# Fitting a Nanobody to a Ribonuclease P Protein

An asparagine sits where a short helix gives way to a loop in the target, the protein component of ribonuclease P from Cytophagales. Its side chain and backbone both offer hydrogen bonds to a nanobody. All structures and outcomes described here are computed, and none has been tested at the bench.

Target sequence: MTDRRYTLSKNERLCGKKNIQELFNEGSSFYFFPFKVYYSFNKNKTEGDHCALFTVPKRLFSKAVDRNLLKRKIKEAYRLNKPQFYNIPTSRPINIAYIYTARKMLNYSDIESSMIRCQKKLADNILNAQNDEEKN

Starting nanobody: QVQLVESGGGLVQPGRSLRLSCAASGYISSKYAMAWYRQAPGKQRELVASILNSRYIKYADSVKGRFTISRDNGKNTVYLQMNSLKPEDTAVYYCNVYFYDYWGQGTQVTVSS

This is the structural model for those sequences.
């Protein structure tokens, strides 16, 4: 545990029914196989860590062991690559949900490749939104 | 293809200041964030500061309050004002355009008494 840039602490996990419901009801979204991604600016904080939620639906994978294995792969891909998203300048912490949508278990390299692209698209969307706020 | 050239490094005593510049050879849209990174010997490259515009700036905790990043879109240049330099700031400093996988050669900053 020598490099905290690549860890995923409790403060970086999205929790709370209200916060999660607001994200899904009011957040923006995009799709990049195998993920459906929801995101929003945190309305309650101006500083602090970004928060993420990772979901593997029971309707796609009935066995808990399979869902837990997928979640571990997705979380690992997120935490190992999070600096590329965390290093962007943002006015508020971002709440994010990653929903796995594929019918089969992708290998780690495919999951990581897609996560990297999701993090890049997310960062681009956030930077564009903040840049548009500067224009009159 | 944009080339990035860092300058302004040098050898200075602790507590002194340096100003780094990064000139881009071509146009960089205001929609792209720019950043300063540093890499000390035996360590991984780490973020120092990033900027989209004057309202959206991020600093690493280790430099907050001491370093100031700024950007001049008219000159395609990003600056890093480094005050109150410490020996742990010794590194090669690189500028970068986010999500554009391009790095310059860097500029050496050495803080030693």
């Amino acid at each position: 545990m020598t490099d905290r840039r690549y860890t995923l602490s409790k403060n970086e996990r999205l929790c709370g029914k209200k916060n999660i419901q607001e994200l899904f009801n009011e957040g923006s979204s995009f799709y990049f196989f195998p993920f459906k991604v929801y995101y929003s600016f945190n309305k309650n904080k101006t500083e602090g860590d970004h928060c993420a939620l990772f979901t593997v639906p029971k309707r796609l994978f009935s066995k808990a062991v399979d869902r837990n294995l997928l979640k571990r792969k997705i979380k690992e891909a997120y935490r190992l690559n999070k600096p590329q998203f965390y290093n962007i300048p943002t006015s508020r912490p971002i709440n994010i949900a990653y929903i796995y949508t594929a019918r089969k278990m992708l290998n780690y390299s495919d999951i990581e490749s897609s996560m990297i692209r999701c993090q890049k698209k997310l960062a681009d969307n956030i930077l564009n939104a903040q840049n548009d706020e500067e224009k009159n | 293809q944009v080339q990035l050239v860092e300058s302004g490094g040098g050898l200075v005593q602790p507590g002194r200041s340096l100003r780094l510049s990064c000139a881009a050879s071509g146009y960089i849209s205001s929609k792209y964030a720019m950043a300063w990174y540093r890499q000390a010997p035996g360590k991984q490259r780490e973020l120092v500061a990033s900027i989209l515009n004057s309202r959206y700036i991020k600093y690493a905790d280790s430099v907050k309050g001491r370093f100031t990043i700024s950007r001049d879109n008219g000159k395609n240049t990003v600056y890093l004002q480094m005050n109150s330099l410490k020996p742990e700031d010794t590194a090669v400093y690189y500028c970068n355009v986010y999500f554009y996988d391009y790095w310059g050669q860097g500029t050496q900053v050495t803080v030693s008494s």

Numbering is sequential along each chain, rather than by an antibody scheme. The asparagine, target Asn87, initially hydrogen-bonds with binder Tyr37 and, through its backbone, with binder Ser50 and Tyr98. The site continues along the target loop from Ile88 to Ser91 and across a helical stretch from Gln119 to Glu134. Each step applies changes to the running best and is compared with it.

## Asn87 and the neighboring helix

Step 1, N53I/Y98R, is predicted to destabilize the complex greatly. In the starting design, binder Asn53 in CDR2 rests against target Glu134, while Tyr98 in CDR3 covers target Asn87 and Ile88. The variant cannot be placed reliably. Burying a charged arginine beside the isoleucine may be costly, but either change could be responsible.

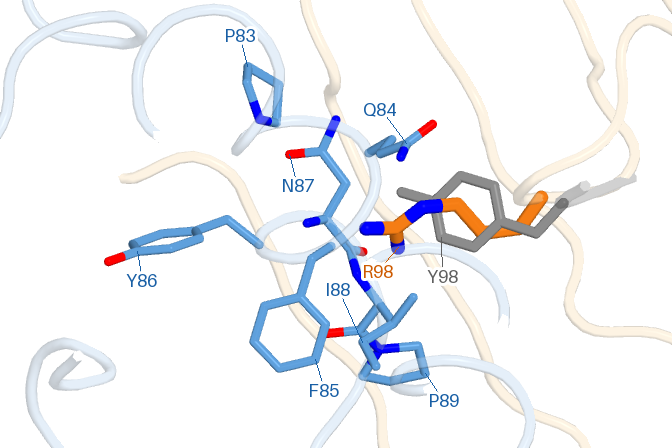
Y98R is overlaid on the earlier pose near target Asn87 and Ile88, with the old side chain gray, the new one orange and target residues blue. Throughout, dashed lines are the polar contacts of just the one model drawn; the text counts only contacts that most of the models share.

Step 2, K31N/Y32K/I57T, is predicted to stabilize the complex and becomes the running best. In CDR1, binder Lys31 only grazes the target helix, whereas Asn31 hydrogen-bonds to target Asn131, as binder Asn53 and the Ser30 backbone now do. Binder Lys32 brushes target Asp124, where the tyrosine had no steady partner, and position 57 stays marginal. The new polar network plausibly explains the gain, though no change is isolated.

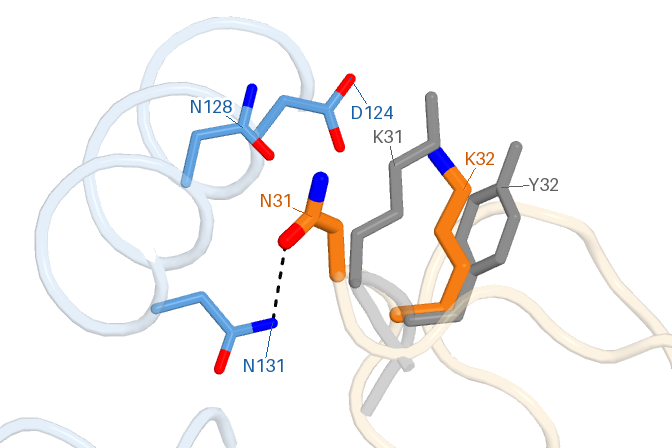
K31N/Y32K is shown with target Asp124, Asn128 and Asn131.

## Between Pro89 and Leu127

Step 3, L52A/R55K, leaves predicted stability about the same and is not kept. Binder Leu52 lies against target Leu127 and Asn131, while the smaller alanine meets target Pro89. Binder Lys55 touches target Glu134 without the arginine's salt bridge. Binder Asn53 gains hydrogen bonds to the helix as CDR1 loses its bonds to target Asn131, so gains and losses may cancel.

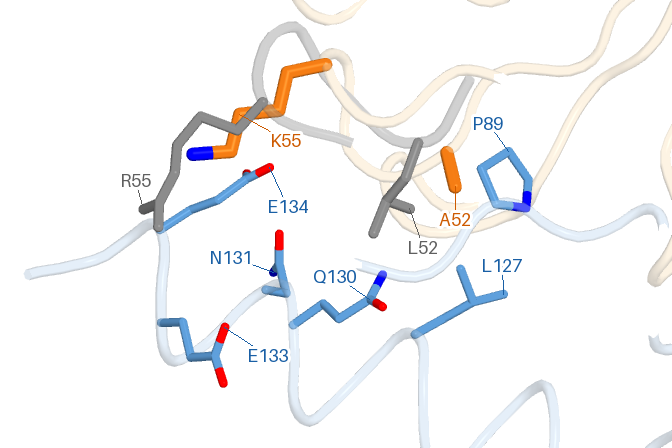
L52A/R55K is shown with target Pro89, Leu127, Asn131 and Glu134.

In step 4, S50L/K58V is predicted to destabilize the complex sharply. In CDR2 of the running best, Ser50 hydrogen-bonds to the target Asn87 backbone, and Lys58 lies along target Asn87 and Pro89. No dependable arrangement emerges for the variant. Leucine cannot supply that bond and valine lacks lysine's reach, so both may loosen the hold on this segment.

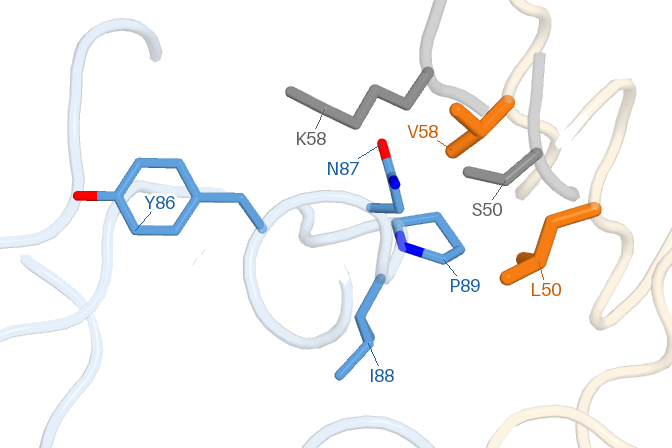
S50L/K58V appears beside target Tyr86 through Pro89.

Step 5 introduces L52G/Y98L, which is predicted to stabilize the complex and is carried forward. Binder Leu98 retains the tyrosine's packing against target Asn87 and Ile88 without its hydrogen bond, so that bond appears dispensable. Binder Gly52 gives up the leucine's packing and only skims target Pro89 and Leu127. Although binder Asn53 now leans on target Asn131, the contacts do not readily explain the improvement.

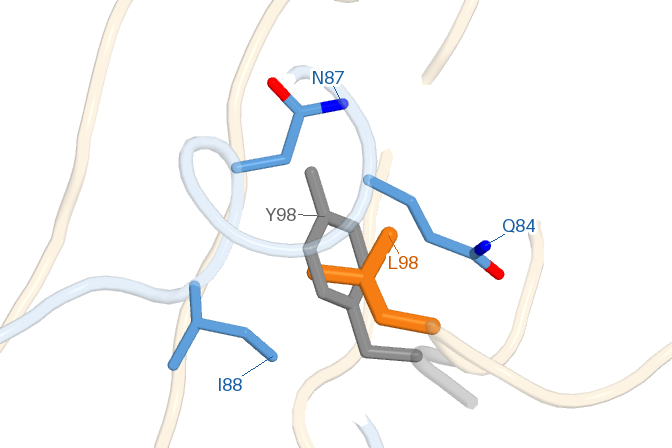
Y98L is shown with target Gln84, Asn87 and Ile88.

Step 6, A33V/S50Y, is predicted to destabilize the complex severely. Binder Ala33 in CDR1 normally touches target Leu127, with binder Ser50 bonded to the target Asn87 backbone. Enlarging both leaves the nanobody without a convincing position. Tyrosine has a hydroxyl, but carries it much farther out than serine, and crowding is a reasonable inference.

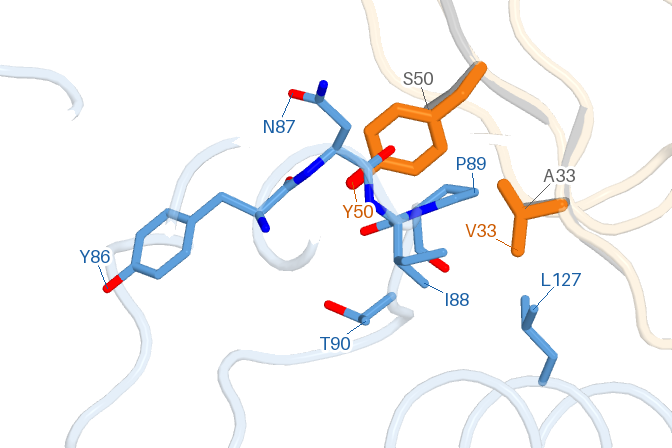
A33V/S50Y is overlaid on the earlier pose near target Asn87, Pro89 and Leu127.

## The acidic residues Asp124 and Glu134

In step 7, K32A/R55K is predicted to destabilize the complex greatly. The running best has salt bridges from binder Lys32 to target Asp124 and from binder Arg55 to target Glu134; the variant's placement is uncertain. Alanine removes a charge, while lysine keeps one but loses arginine's broad hydrogen-bonding group. The tolerance of R55K in step 3 casts suspicion on K32A, although the background differs.

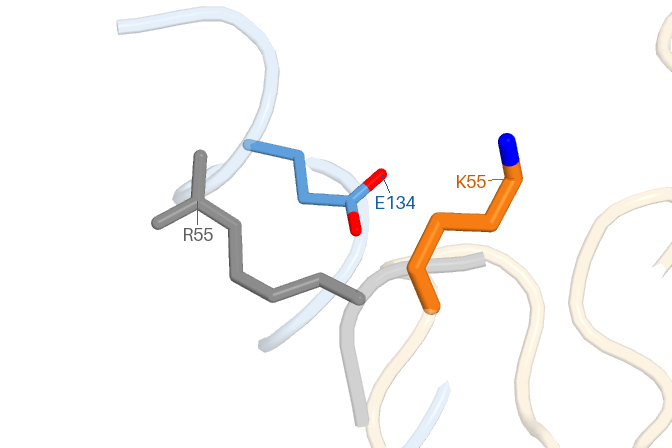
R55K is overlaid on the earlier pose beside target Glu134.

Step 8, N31K/K32S/S54A, is predicted to destabilize the complex by a wide margin. Binder Asn31 by now hydrogen-bonds to target Asn128, binder Lys32 pairs with target Asp124, and binder Ser54 hardly reaches target Glu134. The variant yields no trustworthy contacts. Disruption of CDR1 seems the likelier cause, and moving its lysine one position along does not appear to compensate.

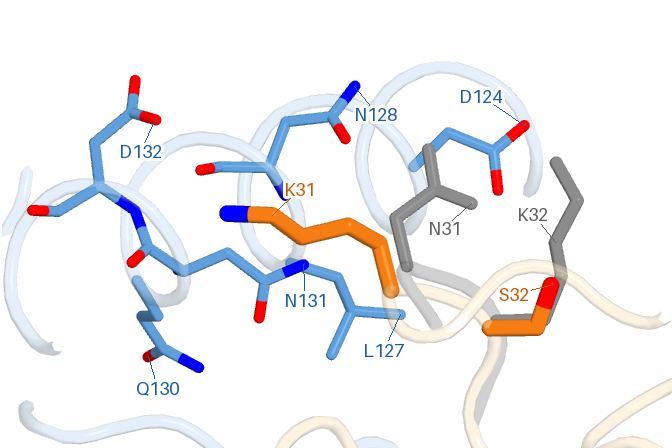
N31K/K32S is overlaid on the earlier pose near target Asp124, Asn128 and Asn131.

## CDR2 across the loop and helix

For step 9, A33W/S50L/Y56M is predicted to destabilize the complex strongly. Tryptophan adds bulk where binder Ala33 meets target Leu127, and leucine removes the hydroxyl bonded to target Asn87. Methionine replaces the ring of binder Tyr56, which rests on target Ser91 and Gln130. With no reliable model of the new interface, overfilling is a plausible but unproven explanation.

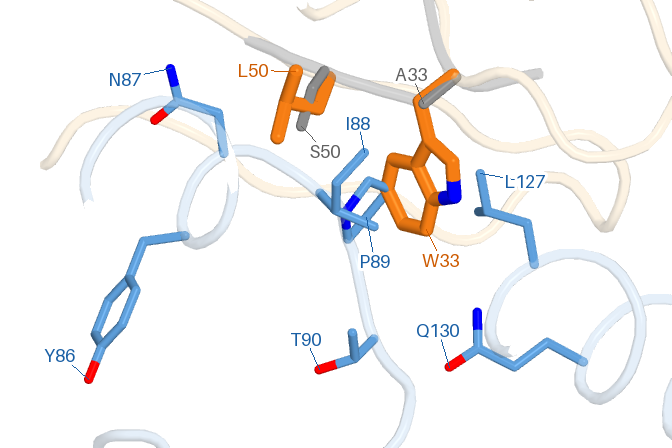
A33W/S50L is overlaid on the earlier pose near target Asn87, Pro89 and Leu127.

Step 10, S50N/S54E/Y56F, is predicted to destabilize the complex sharply. Binder Asn50 lengthens the side chain facing target Asn87, binder Glu54 brings a negative charge near target Glu134, and binder Phe56 lacks the hydroxyl of a tyrosine that lies against target Ser91 and Gln130. The variant finds no well-defined position, so poor fit, repulsion and lost polarity all remain possible causes.

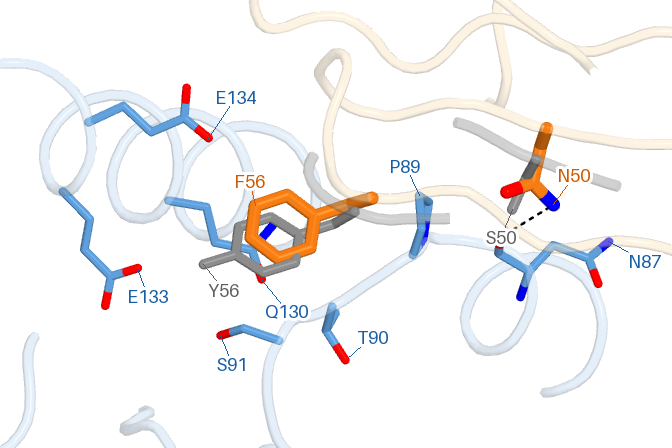
S50N/Y56F is shown with target Asn87, Ser91, Gln130 and Glu133.

Step 11, G52L/N53S, is predicted to stabilize the complex, giving a new running best. The restored binder Leu52 packs against target Leu127, Gln130 and Asn131, a surface glycine scarcely reaches. Binder Ser53 keeps the asparagine's hydrogen bond to target Glu134 but not to Asn131, which now bonds with binder Ser30. Better packing may outweigh the loss of the binder's Lys32 salt bridge and Tyr37 hydrogen bond, though the credit belongs to the pair.

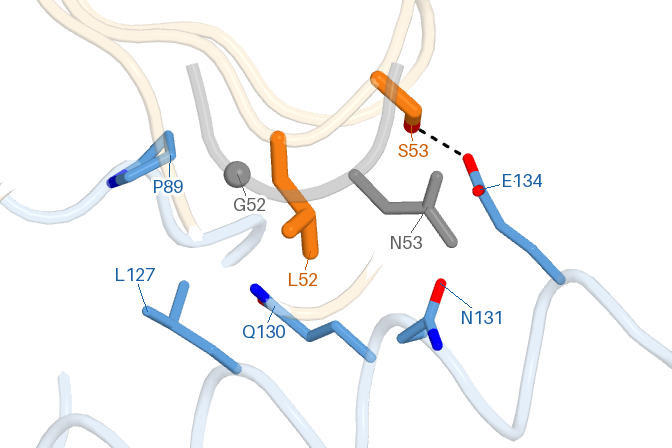
G52L/N53S is shown with target Leu127, Gln130, Asn131 and Glu134.

## CDR3 between the helices

In step 12, N31T/F99L is predicted to destabilize the complex. Binder Phe99 spans target Gln84, Gln119, Lys120 and Ala123, whereas leucine reaches only Lys120 and Ala123. Binder Thr31 loses the asparagine's hydrogen bond to target Asn128, and binder Ser30 releases target Asn131. Thinner contact at both CDRs probably outweighs the return of the bond from binder Tyr37 to target Asn87.

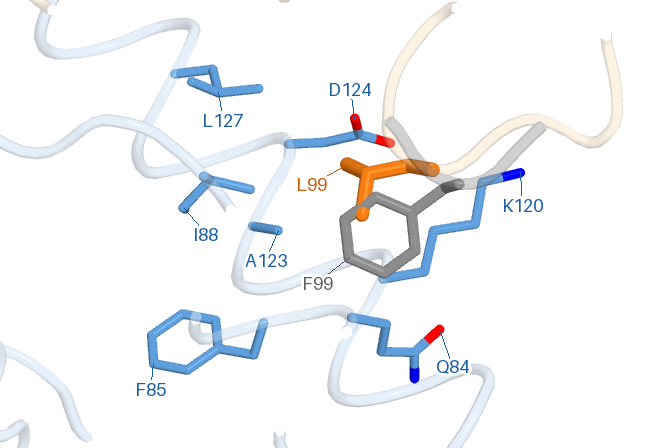
F99L appears among target Gln84, Ile88, Lys120 and Ala123.

Step 13, S50N/F99Y, is predicted to destabilize the complex greatly. Binder Asn50 preserves the bond to the target Asn87 backbone and adds packing against target Pro89, while binder Tyr99 loses target Gln119. Elsewhere, the binder Arg45 backbone releases target Arg5, and binder Asn31 replaces Ser30 in bonding to target Asn131. These modest shifts do not explain so large a loss, but retaining the Asn87 bond is evidently not enough.

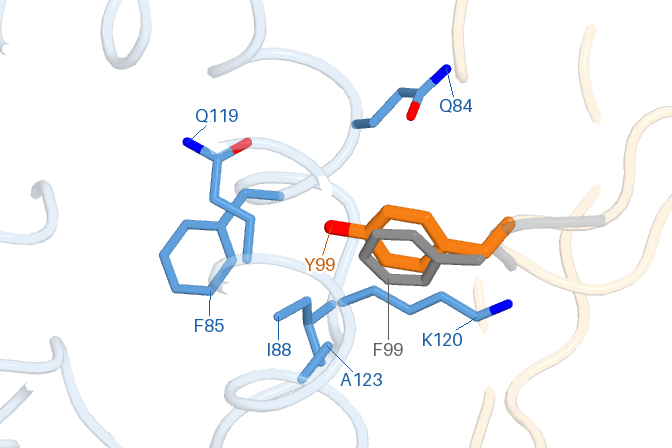
F99Y is shown with target Gln84, Gln119, Lys120 and Ala123.

## The surface from Tyr86 to Asn131

Step 14, Y56N/T57S/K58G, is predicted to destabilize the complex severely. Binder Tyr56 covers target Ser91, Gln130 and Glu134 and hydrogen-bonds to target Glu133. Binder Lys58 stretches over target Tyr86, Asn87 and Pro89, while binder Thr57 makes little contact. The variant cannot be positioned with confidence, probably because the shorter side chains strip away much of this packing surface.

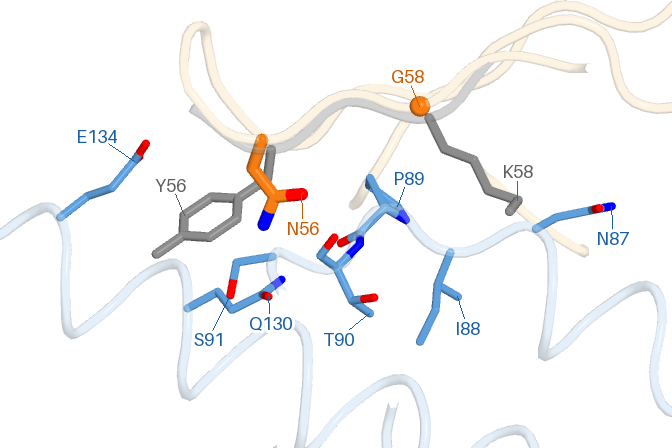
Y56N/K58G is overlaid on the earlier pose near target Asn87, Pro89, Ser91 and Gln130.

In step 15, S30N/L52V is predicted to destabilize the complex. Binder Asn30 bonds to target Asn131 only through its backbone. Binder Val52 touches target Pro89 and Leu127 but loses the leucine's reach to Gln130 and Asn131, and binder Ala33 loses its packing. Some polar contacts form, including the binder Lys32 salt bridge, but they seem not to repay the looser fit.

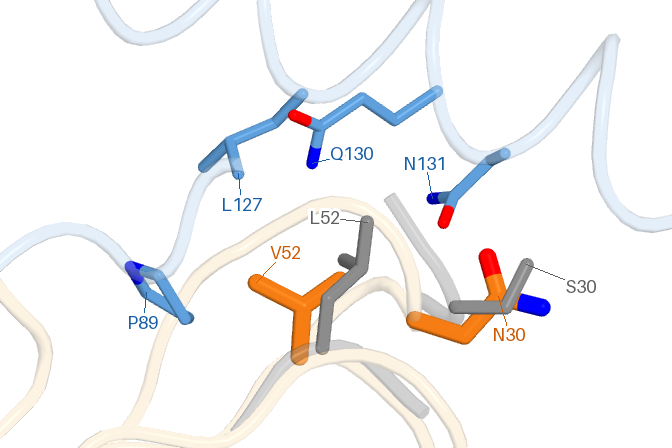
S30N/L52V is shown with target Pro89, Leu127, Gln130 and Asn131.

## The whole interface

The overall best is the design from step 11. It carries K31N/Y32K/N53S/I57T/Y98L and is predicted to form a far more stable complex than the starting nanobody.

Final nanobody: QVQLVESGGGLVQPGRSLRLSCAASGYISSNKAMAWYRQAPGKQRELVASILSSRYTKYADSVKGRFTISRDNGKNTVYLQMNSLKPEDTAVYYCNVLFYDYWGQGTQVTVSS

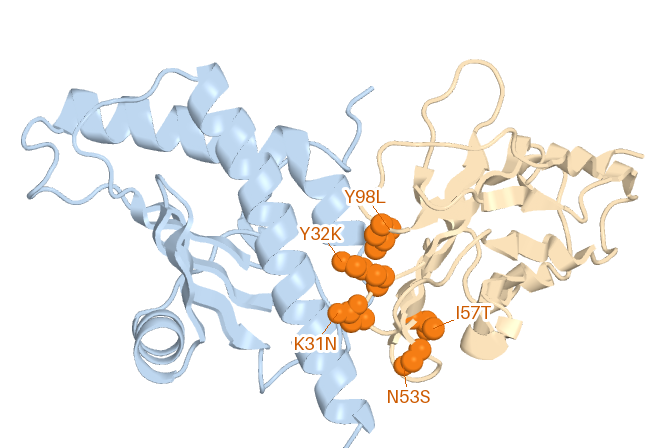
The final complex has the target in pale blue, the binder in pale orange and side chains that differ from the start as orange spheres.

Around target Asn87 and its loop, the predictions favor a binder with small side chains at Ala33 and Ser50, a long one at Lys58 and an uncharged packing residue such as Leu98. Every variant replacing Ser50 fares much worse, although always alongside other changes.

Along the target helix, they favor compact polar binder residues at 30, 31 and 53, bonded to target Asn131, Asn128 and Glu134 respectively, with binder Tyr56 and Phe99 supplying aromatic surface at either end. Binder Leu52 fills the middle, though alanine and glycine are tolerated in some combinations. Positive charges at binder positions 32 and 55 seem worth keeping, with the caution that Lys32 ends up near the like-charged target Lys120, without its salt bridge.

The predictions disfavor combinations that enlarge binder positions 33 or 50, put arginine at 98, replace Asn31 or Phe99, or trim Tyr56 and Lys58.